Refining a minibinder for a MarR family regulator

The target was a MarR family transcriptional regulator from Actinomycetes.

Target sequence: MLAVRTLARVSRVLERSTAELNLAHYRVLSAIAGGDARASRVAQRLALGRPAISAAVDALTKRGLVVRSDVDGDQRATALSLTPLGERLLAETEAEMVARVGALAGRTPDPEQVLRVLGWLGPAIDELVAEHLASR

Starting binder: SNYSFFFFLLLIFLFGDPGEEELFDMMQEVAYGDSNEESVLDFFDDPKMQSFLRRNPKKRELILAAVEGKFLEEEPELYEEIKKRVLA

Predicted starting complex, target first:
């Protein structure tokens, strides 16, 4: 119970640090920046259903953070890329979140151990996502 | 969405059961969509979510703990509305 409540409270700390970009949209921008960025590939990497990725890409496009480029006239196969504004907002949001997590860890008796334990969750989440994709 | 990716991940962890894919997709739409307080309340009102909560009392307790951690301090009225629906 305590761990679940604490994790939910940490999410609010991170939300406050993402002034112009919520964490869901941060993940989408980060995935686009990281490689071959078709919407279907972004959805696969993030374990998102089609309605969720479509809503996020639409919102980010309307904000001028993402652009679509048509490849062979099929919009479902279109490539996504960040605008210069999208790149700046991604970098600023990431820097702010890093600073907030570091400051929170610094208020504990062992900041390095807090950050190490949080790092262990990454591979565990990746395994859950892979299992979810395999069950579809 | 104002209801952060981290809260969504917490719920994904709690829900990770085969056979609940539609409920999982609904939750993703709240997390990644243009969502507000009404969107969250509608999710908890949905018959699929209500049936899930009745069938899974241990997960219901964990969900209420996560909702408390997320909302009680800064949005106590929203917390109480969600709590009513979780405990309905």
């Amino acid at each position: 119970m305590l761990a679940v409540r604490t994790l939910a409270r940490v999410s609010r700390v991170l939300e406050r640090s993402t002034a112009e970009l919520n964490l869901a949209h941060y993940r989408v921008l980060s995935a686009i920046a990281g490689g071959d960025a078709r919407a279907s590939r972004v959805a696969q990497r993030l374990a998102l259903g089609r309605p969720a990725i479509s809503a996020a890409v639409d919102a980010l496009t309307k904000r001028g953070l993402v652009v679509r480029s048509d490849v062979d006239g099929d919009q479902r196969a279109t490539a996504l890329s960040l605008t210069p504004l999208g790149e700046r907002l991604l970098a600023e949001t990431e820097a702010e979140m890093v600073a907030r997590v570091g400051a929170l860890a610094g208020r504990t008796p062992d900041p390095e151990q807090v950050l190490r334990v949080l790092g262990w969750l990454g591979p565990a989440i990746d395994e859950l996502v892979a299992e979810h994709l395999a069950s579809r | 969405s104002n209801y952060s990716f981290f809260f969504f991940l917490l719920l994904i962890f709690l829900f990770g059961d085969p056979g609940e894919e539609e409920l999982f997709d609904m939750m993703q739409e709240v997390a990644y969509g243009d969502s507000n307080e009404e969107s969250v309340l509608d999710f908890f009102d949905d018959p699929k979510m209500q049936s899930f909560l009745r069938r899974n009392p241990k997960k219901r307790e964990l969900i209420l703990a996560a909702v408390e951690g997320k909302f009680l301090e800064e949005e106590p009225e929203l917390y109480e509305e969600i709590k009513k629906r979780v405990l309905a």

Nothing was measured in a lab: every structure and every effect described here came from computer prediction.

Step 1. Q28Y+E61Y ranked lower than the starting design, which remained the incumbent. Binder Q28, in helix 2, had hydrogen-bonded to the backbone of target A47 and G49, while E61, in helix 5, had rested against target M1. The variant could not be placed reliably. A bulky ring may have suited the backbone site poorly, but neither change was tested alone.

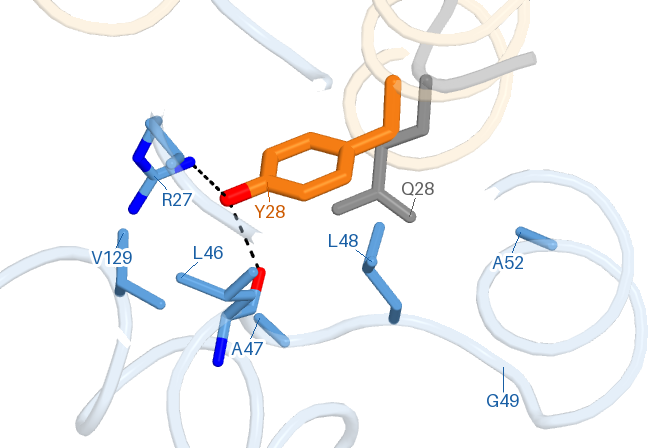
Q28Y near target A47, L48 and G49, with the old side chain gray, the new one orange and target residues blue. Dashes in these pictures mark polar contacts in a single prediction; the text goes by what most predictions agree on, which may be fewer bonds.

Step 2. F5L+Q28E+G69A was predicted to diminish binding. In the binder, F5 of helix 1 had touched target L23, and G69 of helix 5 had grazed the target's first helix. No trustworthy complex emerged. One possible cause was that glutamate, lacking glutamine's amide, could not donate hydrogen bonds to the target's backbone.

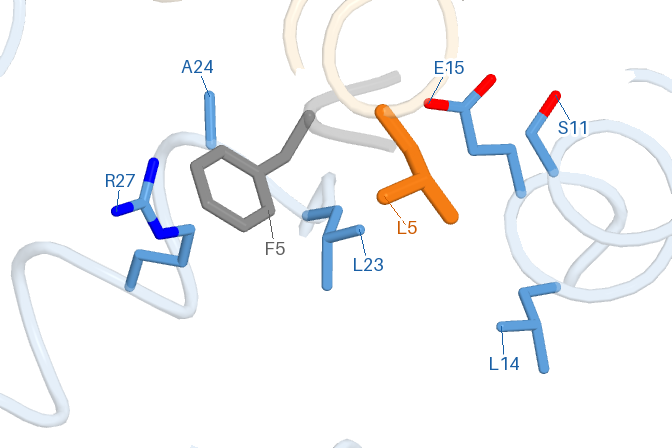
F5L beside target S11, L14, E15 and L23.

Step 3. F5I+D25S left the ranking about level and was not kept. The isoleucine met target S11, L14 and E15 as well as L23, while the serine gave up a salt bridge from helix 2 to target R136. Either both changes mattered little, or a gain offset a loss.

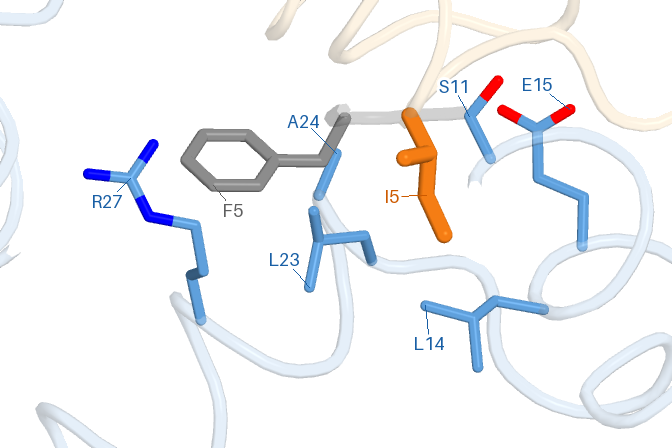
F5I among target S11, L14, E15 and L23.

Step 4. K70Y was predicted to boost binding greatly, and became the incumbent. The lysine, in binder helix 5, had lain against target R12 and formed a salt bridge with E15. Tyrosine contacted target S11 and R12, hydrogen-bonded to E15 and made a backbone hydrogen bond with R12. Its ring probably covered this helical surface better, while removing a positive charge beside an arginine.

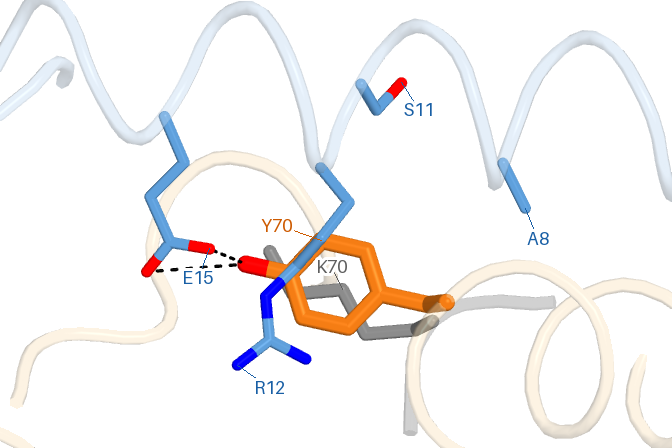
K70Y with target A8, S11, R12 and E15.

Step 5. F5L+S39A ranked lower. Leucine kept the contacts that F5 now made with target S11, L14, E15 and L23, and position 39, in helix 3, stayed clear of the target. Binder Y70 lost its backbone hydrogen bond to target R12, but the cause of the drop remained unclear.

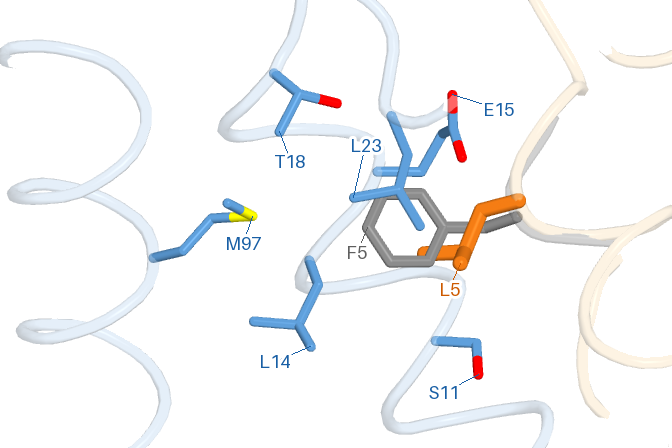
F5L next to target S11, L14, E15 and L23.

Step 6. With F5L+E61R+Y70R, predicted binding diminished sharply. Leucine again kept its neighbors, and binder R61 reached target M1. Binder R70 formed a salt bridge with target E15 but lost the tyrosine's contact with S11. This resembled the earlier lysine, suggesting that a ring served better here than a positive charge, although the changes were not separated.

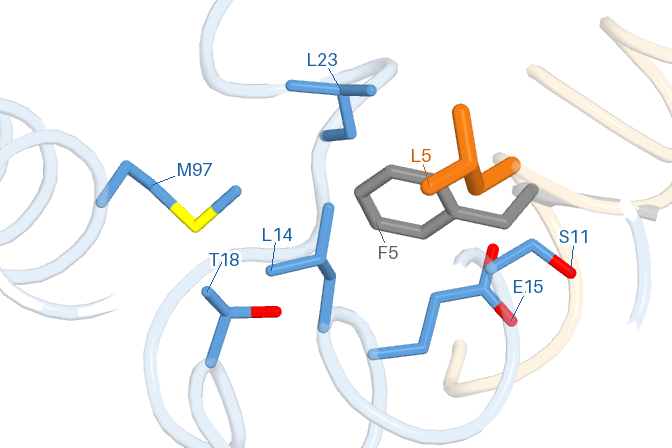
F5L alongside target L14, E15 and L23.

Step 7. F5V on its own ranked below the incumbent. Valine still touched target S11, E15 and L23 but no longer reached L14. It was probably too small to fill this partly hydrophobic site.

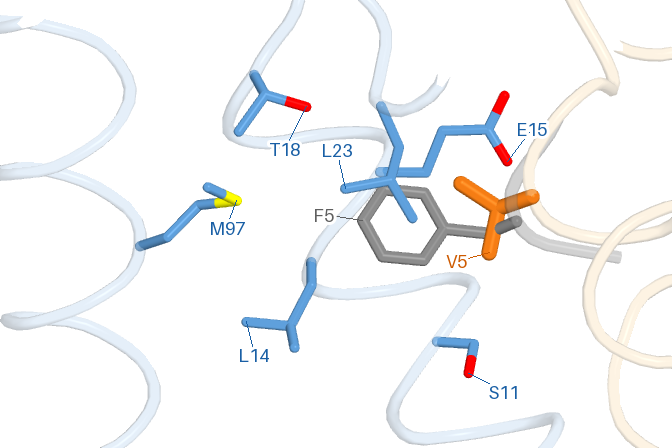
F5V facing target S11, L14, E15 and L23.

Step 8. S4I+G69Q ranked far lower. Both small binder residues had sat at the edge of contact, S4 by target N22, L23 and A24, and G69 by target R5, A8 and R9. The variant's position on the target was uncertain, perhaps because larger side chains crowded these close approaches.

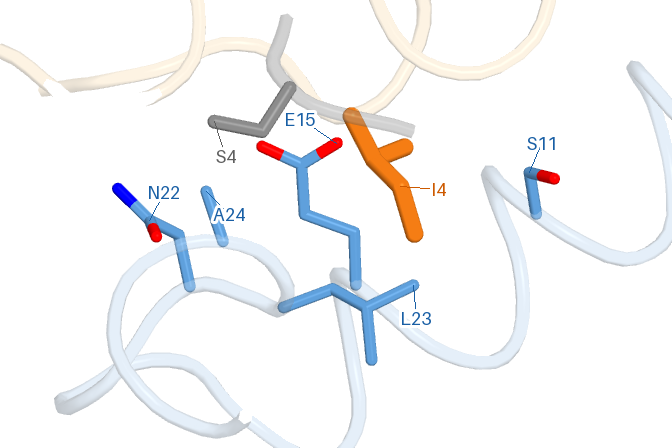
S4I near target N22, L23 and A24.

Step 9. N2S+E75W was predicted to diminish binding. Both changes lay in binder loops. Serine lost the asparagine's contact with target N22, and tryptophan stayed against target R12 without the glutamate's salt bridge. Either loss could have mattered, even though binder E73 picked up a bridge to R12.

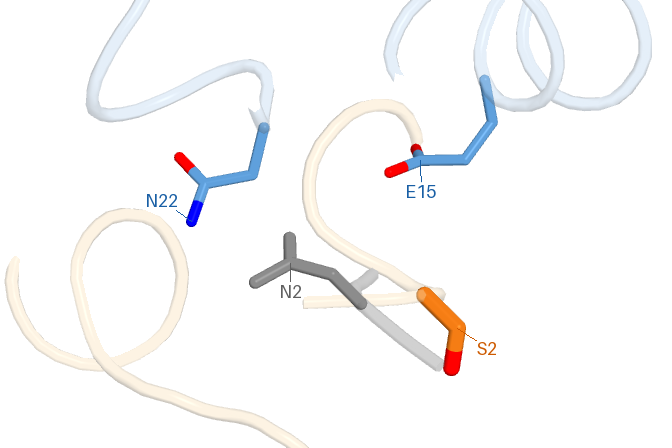
N2S with target E15 and N22.

Step 10. F8I+I12Y+D17S ranked higher and took over as the incumbent. In binder helix 1, I8 preserved the phenylalanine's contacts with target L23, A24 and R27. Position 12 had made no lasting contact, but tyrosine reached target I125 and hydrogen-bonded to R27. Loop position 17 stayed off the target. The tyrosine, offering both a hydrophobic ring and a polar tip, was the likeliest contributor, though it was not tested alone.

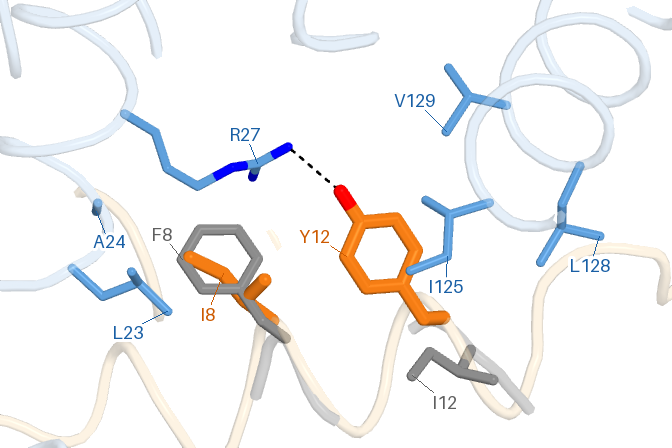
F8I and I12Y with target L23, A24, R27 and I125.

Step 11. N2K+F15N was predicted to diminish binding. The lysine brought a positive charge close to target R12. Binder F15, in a loop, had lain against target L128 and H132, which the smaller, polar asparagine only skimmed, and binder F24 also lost H132. Charge repulsion and lost hydrophobic cover were both plausible causes.

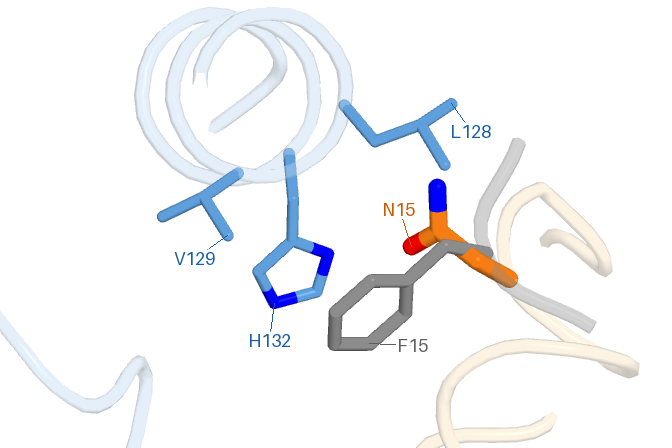
F15N beside target L128, V129 and H132.

Step 12. A31E+E61R+L62A fell far lower in the ranking. Binder A31, in helix 2, had been just within reach of target A24, while in helix 5, E61 had grazed target M1 and L62 had contacted V4. No dependable binding arrangement was found. Putting a charge into a tight spot or trimming a hydrophobic contact might have been responsible.

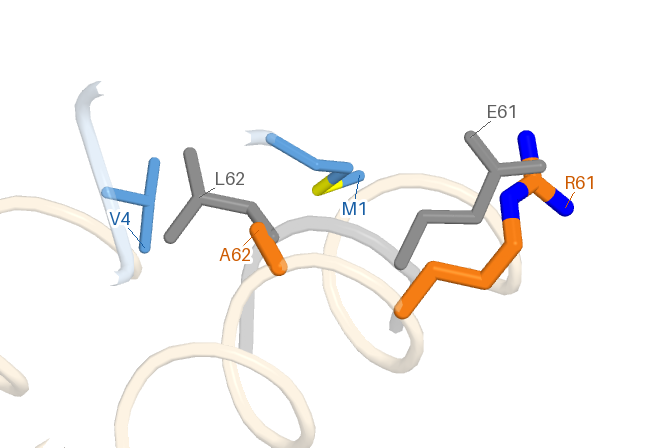
L62A and E61R near target M1 and V4.

Step 13. E21D+E74D was predicted to boost binding, and the incumbent gained both changes. In helix 2, D21 settled against target R136, which the glutamate had hardly met. In helix 5, D74 kept the salt bridge to target R16 and added one to R12. The shorter acids seemed to fit these arginines better, though their separate effects were unknown.

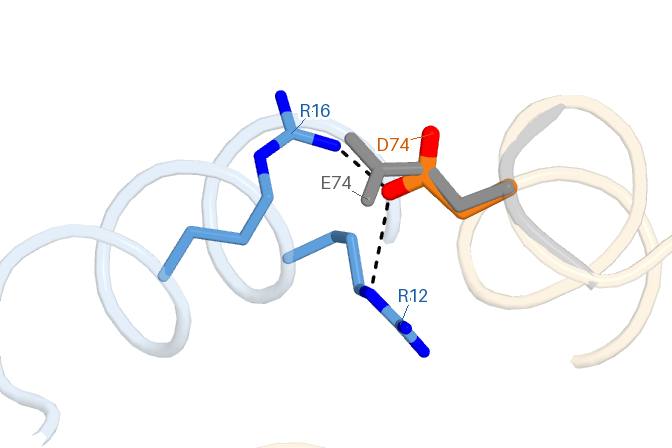
E74D with target R12 and R16.

Step 14. F5L+G16A+K48A ranked far below the new incumbent. Leucine held on to target S11 and L23 but lost side-chain contact with L14, E15 and M97, which F5 by now also reached. Binder positions 16 and 48 stayed away from the target, so any effect of theirs was presumably indirect, perhaps through the loop losing a flexible glycine.

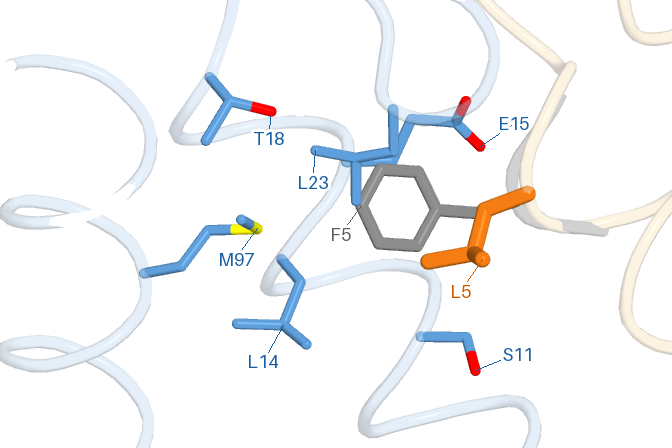
F5L among target S11, L14, L23 and M97.

Step 15. L9R+A66S was predicted to diminish binding substantially. In helix 1, arginine still met target L7 and A8, as leucine had, and in helix 5, serine remained marginal to target V4 and A8. However, binder Y12 lost its hydrogen bond to target R27, and binder F13 lost target V4. Polar groups on this hydrophobic patch probably disturbed the fit of helix 1.

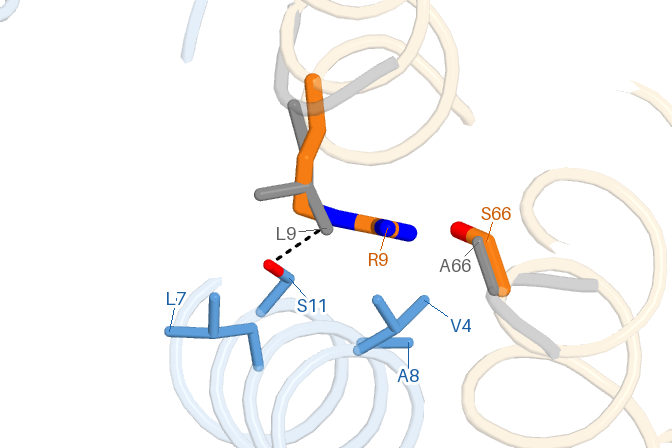
L9R and A66S with target V4, L7, A8 and S11.

Step 16. N2I+F5E+E75M ranked far lower. Binder I2 gained contact with target E15, while M75 surrendered the salt bridge to target R12. Binder E5 formed a bridge to target R27 but lost L14 and M97, and neighboring I8 and L9 shed hydrophobic contacts too. The new ion pair apparently could not offset these losses.

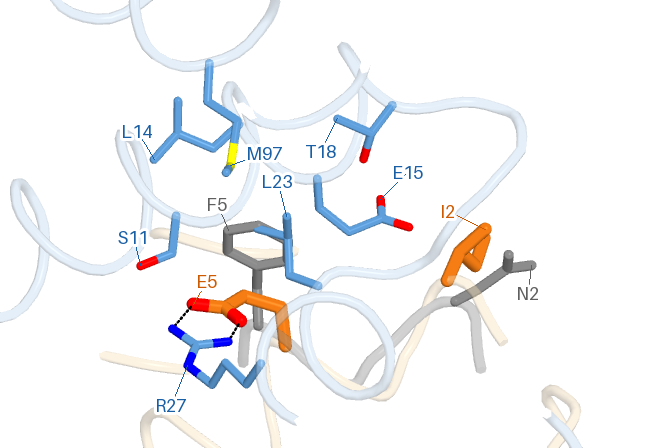
F5E and N2I with target L14, E15, L23, R27 and M97.

Step 17. F5L+K58E left predicted binding essentially unchanged and was not adopted. Leucine made the same reduced set of contacts as in step 14, and position 58, in helix 5, did not engage the target. Leucine therefore seemed tolerable, and the large drop in step 14 more likely involved the accompanying changes.

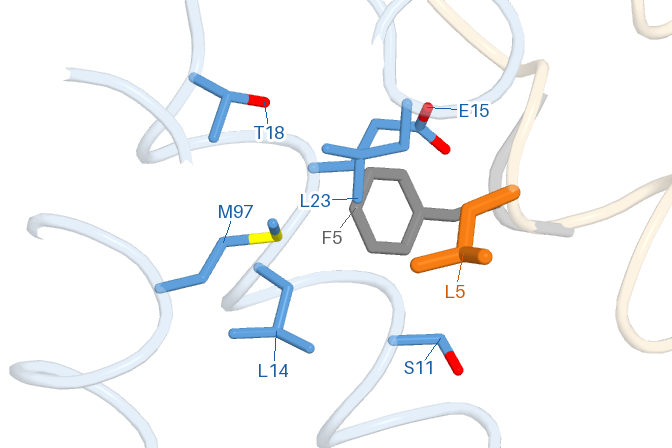
F5L near target S11, L14, L23 and M97.

Step 18. L11F ranked lower. The leucine, in helix 1, had made no persistent target contact, and the ring only brushed target A47. Meanwhile, binder F5 lost target M97 and binder D21 lost target R136, suggesting that the extra bulk shifted the binder slightly.

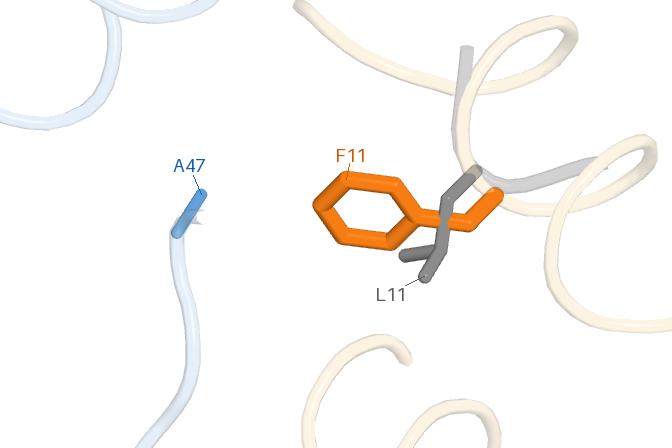
L11F next to target A47.

The best design was the incumbent from step 13, carrying F8I+I12Y+D17S+E21D+K70Y+E74D. It ranked far higher than the start, with a confidently predicted interface.

Final binder: SNYSFFFILLLYFLFGSPGEDELFDMMQEVAYGDSNEESVLDFFDDPKMQSFLRRNPKKRELILAAVEGYFLEDEPELYEEIKKRVLA

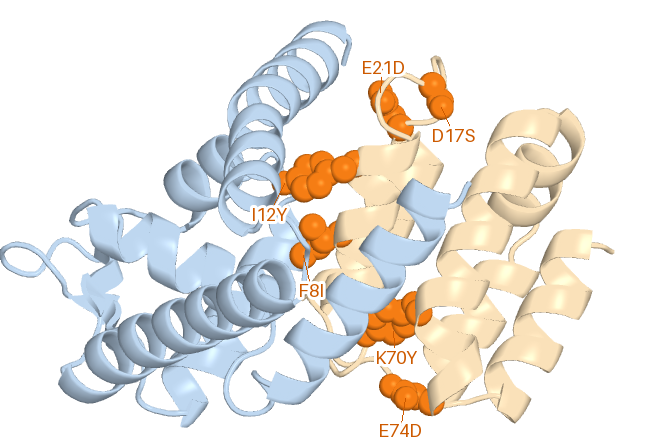
The final complex, with the target pale blue, the binder pale orange and the side chains that differ from the start as orange spheres.

For this target, the predictions favored a hydrophobic face on binder helix 1. That meant a sizable nonpolar residue at position 5 against target L23, I8 nearby, L9 and F13 against target L7, and Y12 spanning target R27 and I125. Just beyond, binder F15 covered target L128 and H132. In helix 2, Q28 hydrogen-bonded to the target's backbone, and Y32 contacted target V28, L48 and A52, although it was never varied.

The clearest single preference was for tyrosine at binder position 70, against target S11 and R12. Around it, the models favored acids at 68, 73, 74 and 75, facing target R5, R9, R12 and R16, with D21 and D25 meeting target R136.

The predictions argued against valine at binder position 5 and phenylalanine at 11. Less directly, since these changes came in groups, they discouraged charged or polar residues at 5, 9 and 15, positive charge near target R12, losing the acid at 75, replacing Q28, and enlarging S4 or G69.